# Reshaping a nanobody against a Bacillaceae cytoplasmic protein

Our target is a cytoplasmic protein from Bacillaceae: MRFPKDEDGQTLELLYKNGVDFNKKHQLDFFIVLENEKDAFELGRELEERNFMFTIEEDPETKEWVCCVTKEMYLDYDEIVSFQKELNKLSKPFNGYCDGWGTLVE

Our starting nanobody, numbered sequentially rather than by an antibody scheme, is: EVQLVESGGGLVQPGGSLTLSCAASGFFFRMYIMAWYRQAPGKKRELVAFIRPAGRTKYMDSVKGRFTISRDNAKNSVYLQMNSLRAEDTAVYYCAARRQGETAPSWGQGTLVTVSS

A model of the two together, with the target as the first chain:
């Protein structure tokens, strides 16, 4: 399996080399960082309107607000890049940005 | 498990520079918030700087403009470039790694930085 050399591609390559099954859907977590509570909950209202699964918490060490969007999807480069672009677009009005993604496998 | 090994500490004169390195052993380094902490004798460990997976950095006020944190995801490494060092920067410096959504970091063993004439 061949992966792009960017951060997302390298994450997929690491998952593949660790034996993760790419033929099934996984629960992927996408992290969005926001500077304050108001912006985080405003993003939350947009996500709720679109029926996303998410949580919002203040990071106790960094004091930043983190929105974790969860989506069941295949470990597919194009789908992951596209979803991050969608999340970035939704987050920009609230000064939010995507801070990576991961999966809790097994 | 995540293992963290710091290096680059030493004795340096005021106004000097050092680069600290932290080598991480572990999968998914890209998912971790990486940080440097320091602890001077008799004081509490304090956050010096952190760098998020996507590259956003933050620094404590007393080191802004003098210290730069960076990460190299391909090498599973994080660095702290320390310039214009002062006596008050003397401390044991610890590398820390924390996965998003977790509360407890993994810690390195520390590397001593002494700034003295």
């Amino acid at each position: 399996m061949r992966f792009p050399k960017d951060e997302d591609g390298q994450t997929l390559e690491l998952l593949y080399k660790n034996g993760v099954d790419f033929n099934k859907k996984h629960q992927l977590d996408f992290f969005i960082v926001l500077e304050n509570e108001k912006d985080a909950f405003e993003l939350g209202r947009e996500l709720e309107e679109r029926n996303f699964m998410f949580t919002i918490e203040e990071d106790p060490e960094t004091k930043e607000w983190v929105c974790c969007v969860t989506k069941e999807m295949y470990l597919d480069y194009d789908e992951i890049v596209s979803f991050q672009k969608e999340l970035n677009k939704l987050s920009k009005p609230f000064n939010g940005y995507c801070d990576g993604w991961g999966t809790l496998v097994e | 498990e995540v293992q963290l090994v710091e290096s680059g500490g030493g004795l340096v004169q005021p106004g000097g520079s050092l680069t600290l390195s932290c080598a991480a052993s572990g999968f998914f380094f890209r998912m971790y918030i990486m940080a440097w902490y320091r602890q001077a004798p008799g004081k509490k460990r304090e956050l010096v700087a952190f760098i998020r997976p996507a590259g956003r950095t933050k620094y404590m006020d007393s080191v802004k403009g003098r210290f730069t944190i960076s990460r190299d995801n391909a090498k599973n490494s994080v660095y702290l470039q320390m310039n214009s060092l002062r006596a008050e920067d003397t401390a044991v410096y610890y590398c820390a790694a924390r996965r998003q959504g977790e509360t407890a970091p993994s810690w390195g063993q520390g590397t001593l930085v002494t700034v003295s004439s």

Every structure and binding outcome here is a computed prediction, not a laboratory measurement.

## Round 1: R52N+R56N

We begin in the binder's CDR2 with R52N+R56N, and the modelled interface deteriorates sharply. Originally, R52 lies against target V33 and forms salt bridges with E64 and D99, while R56 pairs with E64 and rests on Y97. With the asparagines, no reliable binding arrangement emerges. This acidic patch probably needs a long, positive side chain, though we cannot yet say which arginine matters. The starting design remains the current lead.

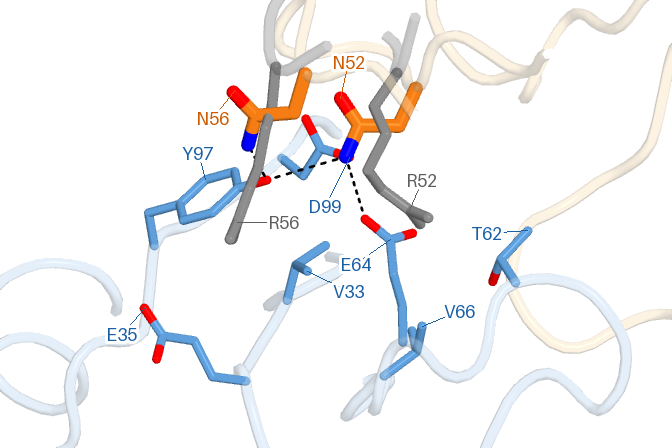
R52N+R56N near target E64, Y97 and D99, with old side chains gray, new ones orange and target residues blue. Dashes in these pictures mark polar contacts in a single prediction; the discussion ignores those that don't recur across predictions.

## Round 2: A54L+R99H

Next comes A54L+R99H, in CDR2 and CDR3, which is predicted to impair binding. Leucine reaches target E7 and G100 while still touching D99, but the hydrogen bond from A54's backbone to D99 disappears. Binder R99 only grazes target T103, and histidine finds no lasting partner. The missing bond is a plausible cause, but either swap could be responsible.

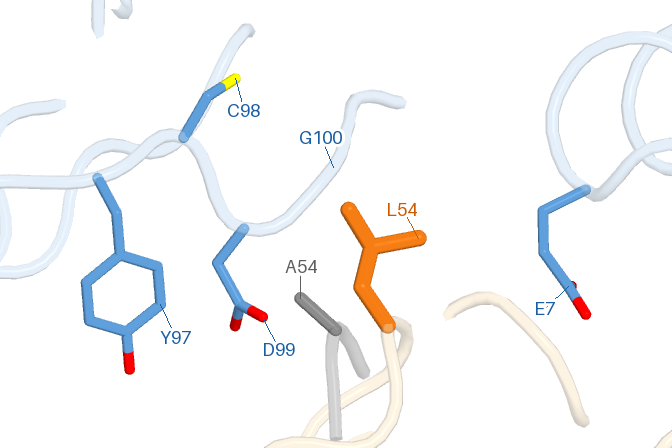
A54L beside target E7, D99 and G100.

## Round 3: R56K

With R56K alone, the modelled interface holds about level. Lysine keeps the packing against target Y97 and gives up the salt bridge to E64. That bridge therefore seems dispensable, which points toward binder R52 as the costlier loss in round 1. With nothing gained, R56 stays.

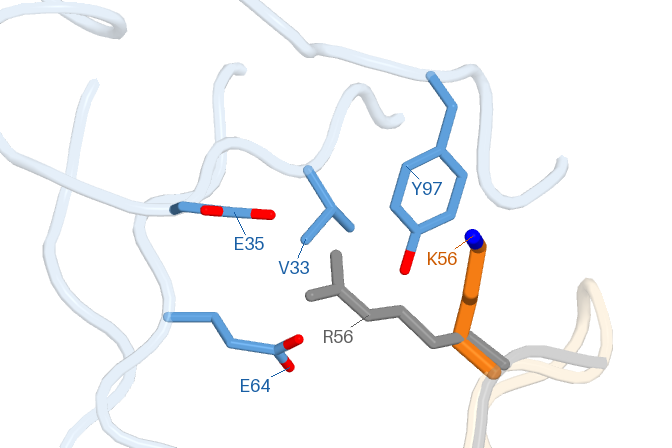
R56K alongside target E64 and Y97.

## Round 4: R52H

R52H is predicted to impair binding severely. Where arginine engages target V33, E64 and D99, the histidine variant has no dependable placement on the target. Histidine is shorter and mostly uncharged at neutral pH, so it likely cannot span those carboxylates.

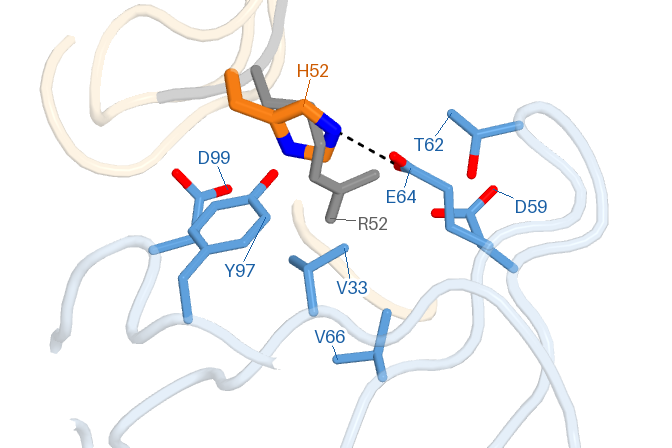
R52H amid target V33, E64 and D99.

## Round 5: A54G

Now take A54G, and the modelled interface deteriorates. Glycine preserves the backbone hydrogen bond to target D99 but loses alanine's packing there. Over in CDR3, binder Q100 also loses its bond to the D99 backbone. Even a methyl group appears useful, perhaps by filling space and restraining the loop.

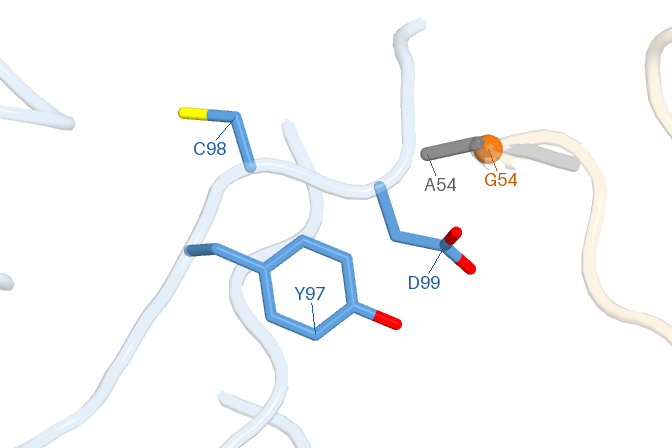
A54G next to target Y97, C98 and D99.

## Round 6: R30K

Moving to CDR1, R30K is predicted to impair binding. Arginine forms a salt bridge with target E7, and both packs against and hydrogen-bonds to Q10. Lysine keeps the bridge, packs against E7, and bonds to the E7 backbone and T11 instead. Those look like reasonable replacements, so the contacts do not readily explain the result.

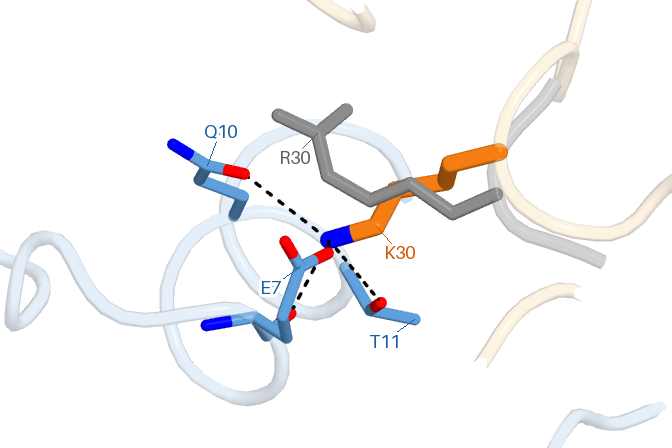
R30K facing target E7, Q10 and T11.

## Round 7: A54V+R56I

Under A54V+R56I, the modelled interface deteriorates. Valine retains alanine's contacts with target D99 and adds packing against Y97. Isoleucine also rests on Y97, but cannot pair with E64. Since lysine loses that bridge harmlessly in round 3, the cost may lie in removing positive charge or in fitting branched side chains into this loop.

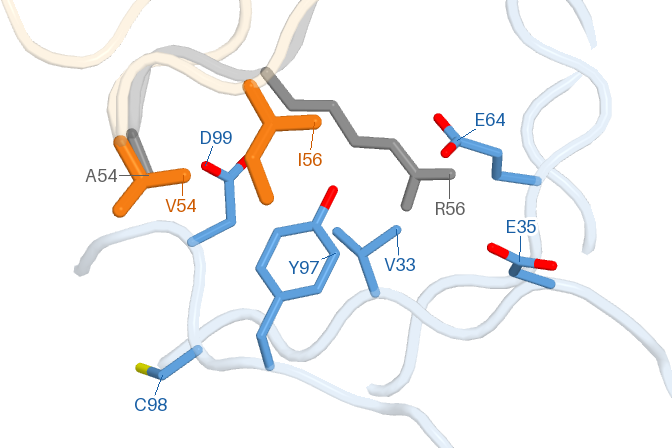
A54V+R56I near target E64, Y97 and D99.

## Round 8: G101R

We turn to CDR3 with G101R, and the modelled interface improves. Glycine has no persistent contact, whereas arginine forms a salt bridge with target D29 and lies against target F31. Elsewhere, new bridges link binder K58 to target E35 and binder R99 to target E106. Arginine seems well suited to an acid beside an aromatic ring, offering a charged tip and a long stem for packing. This becomes the current lead.

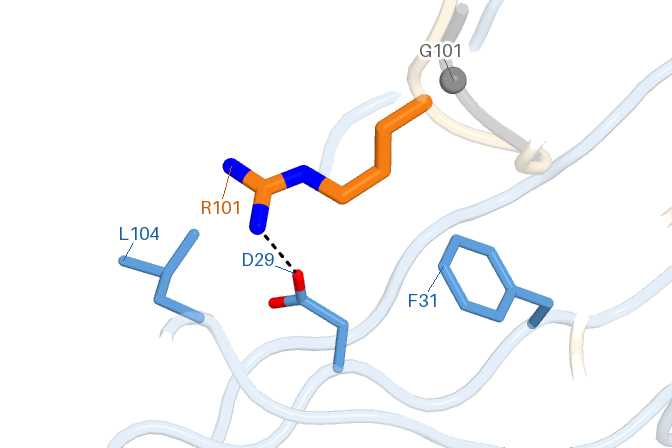
G101R with target D29, F31 and L104.

## Round 9: F28I+M31F

On that background, the CDR1 pair F28I+M31F is predicted to improve binding. At binder position 28, isoleucine keeps target L15 and E106, lets go of L14, and adds a backbone hydrogen bond to E106. At position 31, methionine touches target T11 and E106 in the current lead; phenylalanine extends that to L15, W101 and G102. Binder R99 gains a bond to the target T103 backbone, while K58's bridge to E35 disappears.

The ring plausibly fills a hydrophobic space between helix and strand, but we cannot divide the credit. Both swaps are carried forward.

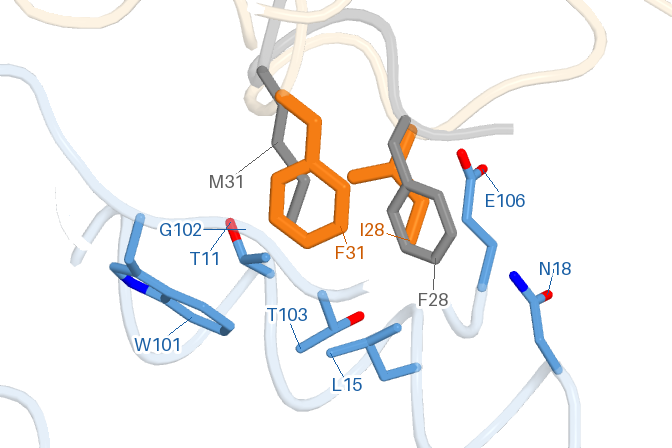
F28I+M31F against target T11, L15, W101, G102 and E106.

## Round 10: R99G

When we make R99G in CDR3, the modelled interface deteriorates. Glycine supplies neither the salt bridge to target E106 nor the hydrogen bond to the T103 backbone, and binder I28 loses its bond to E106 too. New packing between binder P105 and target E61 apparently fails to compensate. R99 may help hold the target's C-terminal tail against the binder.

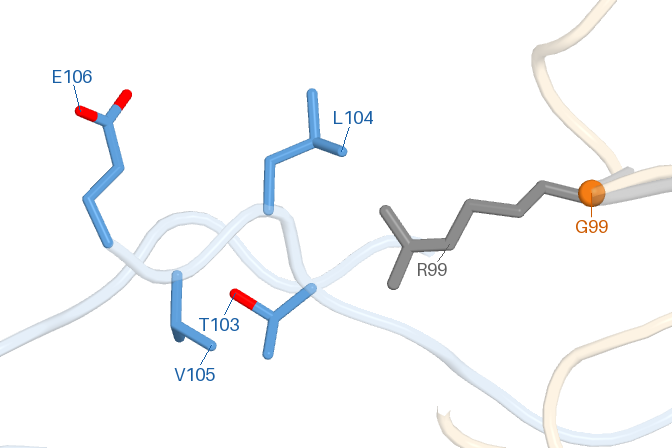
R99G beside target T103 through E106.

## Round 11: F31W+R52S

F31W+R52S, spanning CDR1 and CDR2, is predicted to impair binding greatly. Tryptophan keeps target T11, L15 and G102 and gains T103, but loses W101 and E106. In the current lead, R52 bridges target D59, E64 and D99, bonds to T62 and touches V33; serine manages only a hydrogen bond to D99. Given round 4, losing arginine could explain the drop, leaving tryptophan's own effect unknown.

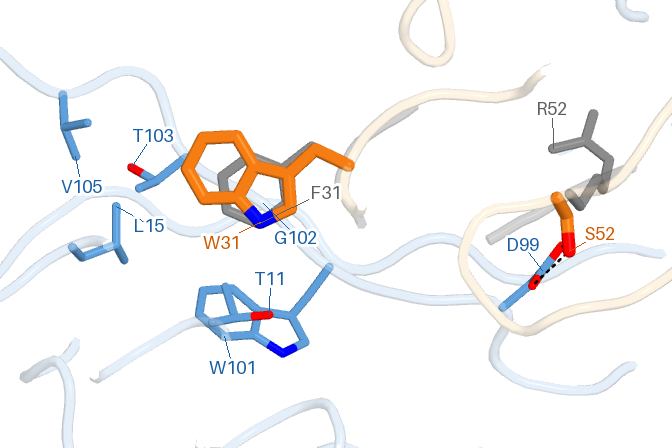
F31W+R52S with target T11, L15, D99 and W101.

## Round 12: I28H

With I28H in CDR1, the modelled interface deteriorates badly. Isoleucine's packing against target L15 and E106 vanishes, along with its backbone bond to E106, and histidine settles against L14 alone. A polar ring seems a poor match for this leucine-bearing helix face, which accommodates both phenylalanine and isoleucine.

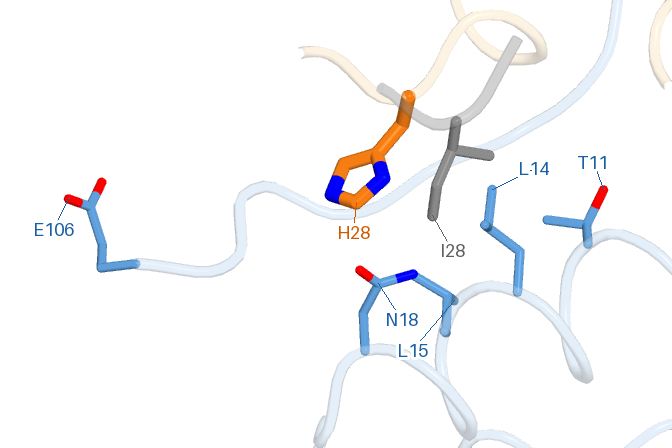
I28H near target L14, L15 and E106.

## Round 13: R52N

R52N, this time by itself, is predicted to impair binding drastically. Arginine's network with target D59, T62, E64 and D99 gives way to a complex too uncertain to interpret. Binder R56 is still present, so it apparently cannot cover for a short, neutral residue at 52.

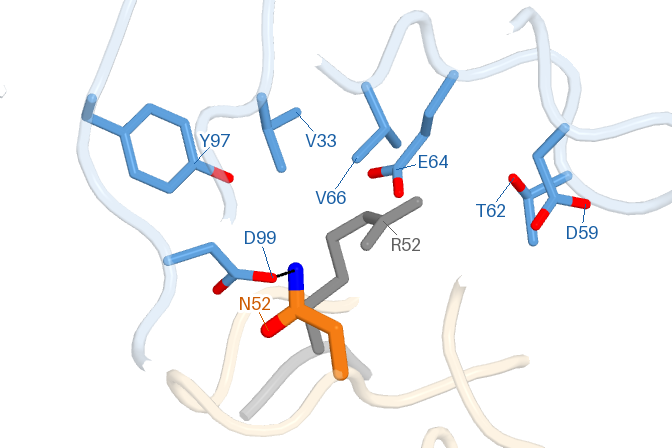
R52N among target D59, T62, E64 and D99.

## Round 14: F31L+R56K

The modelled interface deteriorates with F31L+R56K. Leucine merely brushes target T11 and W101, where phenylalanine packs broadly, and binder I28 loses its bond to target E106. Lysine rests on target Y97 just as arginine does. Because R56K makes little difference in round 3, the smaller side chain at 31 is the likelier cause.

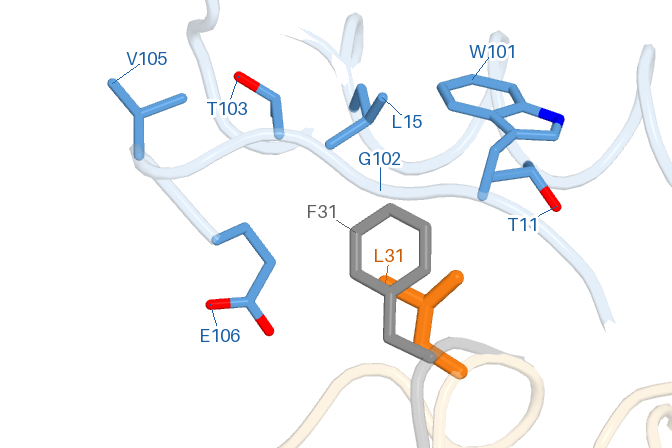
F31L facing target T11, L15 and W101.

## Round 15: R52M

For R52M, the modelled interface deteriorates steeply. Methionine touches target D99 but reproduces none of arginine's salt bridges or hydrogen bonding. Binder R56 picks up a bridge to D99, while I28 comes away from target L15 and E106. Length without charge appears insufficient.

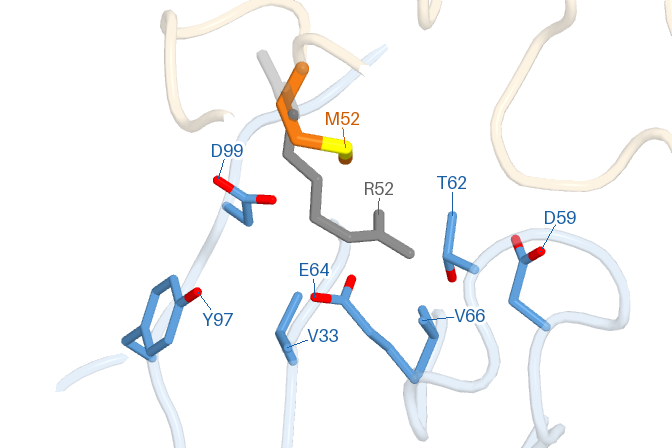
R52M surrounded by target V33, D59, E64 and D99.

## Round 16: F31V

Back in CDR1, F31V is predicted to impair binding heavily. Of phenylalanine's packing across helix and strand, only a glancing contact with target W101 remains. Binder I28 also loses target L15 and its bond to E106, and binder R99 loses its bond to T103. This lone swap suggests that the ring supports neighbouring contacts as well as its own.

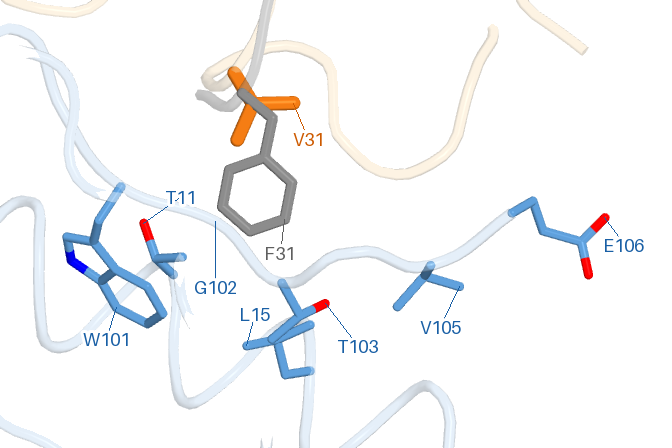
F31V opposite target L15, W101 and G102.

## Round 17: P53L

With P53L in CDR2, the modelled interface improves. Proline only skims target D99; leucine packs against both D99 and the target's F31. Next door, binder A54 gains a backbone-to-backbone hydrogen bond with D99. Binder Q100 trades its D99 bonds for a bond to target D59 and packing on V66, while R101 leaves target F31. Added hydrophobic bulk and release from proline's rigid backbone may both contribute. We keep this swap.

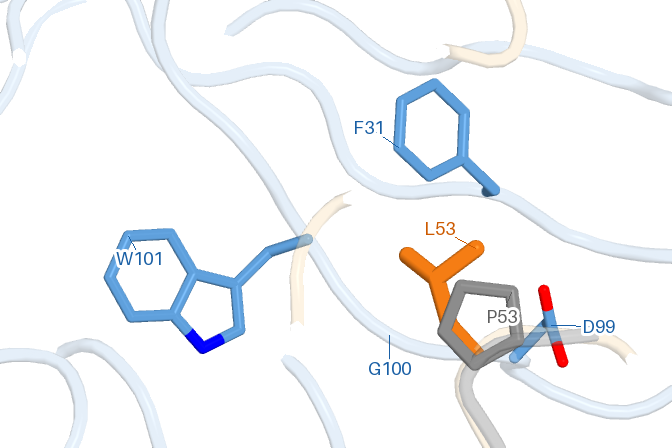
P53L beside target F31, D99 and W101.

## What the predictions favor

The best design carries F28I+M31F+P53L+G101R, with a confidently modelled interface and far better predicted binding than the start: EVQLVESGGGLVQPGGSLTLSCAASGFIFRFYIMAWYRQAPGKKRELVAFIRLAGRTKYMDSVKGRFTISRDNAKNSVYLQMNSLRAEDTAVYYCAARRQRETAPSWGQGTLVTVSS

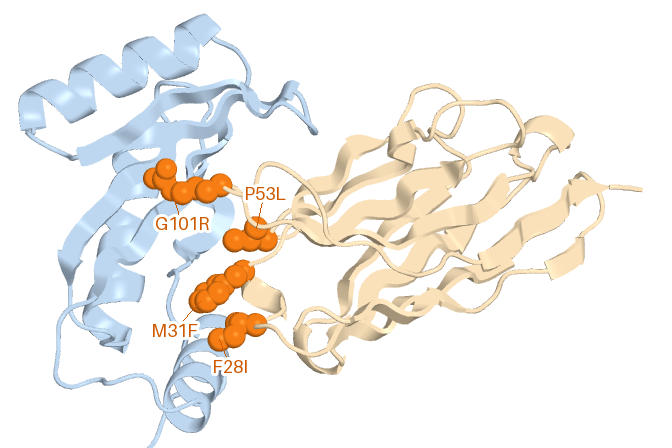
The whole final complex, with the target pale blue, the binder pale orange and side chains changed from the start as orange spheres.

So what does this target want? First, the predictions favor arginines facing its acids. Binder R52, between target E64 and D99, tolerates none of the replacements tried. In CDR3, R101 pairs with target D29 and R99 with E106, while CDR1 prefers arginine to lysine at 30, opposite target E7. Binder position 56 is more forgiving and accepts lysine.

Second, they favor well-fitted hydrophobic side chains: binder isoleucine at 28 against target L14 and L15, phenylalanine at 31 between that helix and target W101, and leucine at 53 against target F31. Alanine suits binder position 54, whose backbone bonds to target D99.

Finally, they argue against removing the charge at binder position 52, placing histidine at 28, shrinking 31, or using glycine at 54 or 99. Larger residues at 54 also look unpromising, although we see them only alongside other swaps.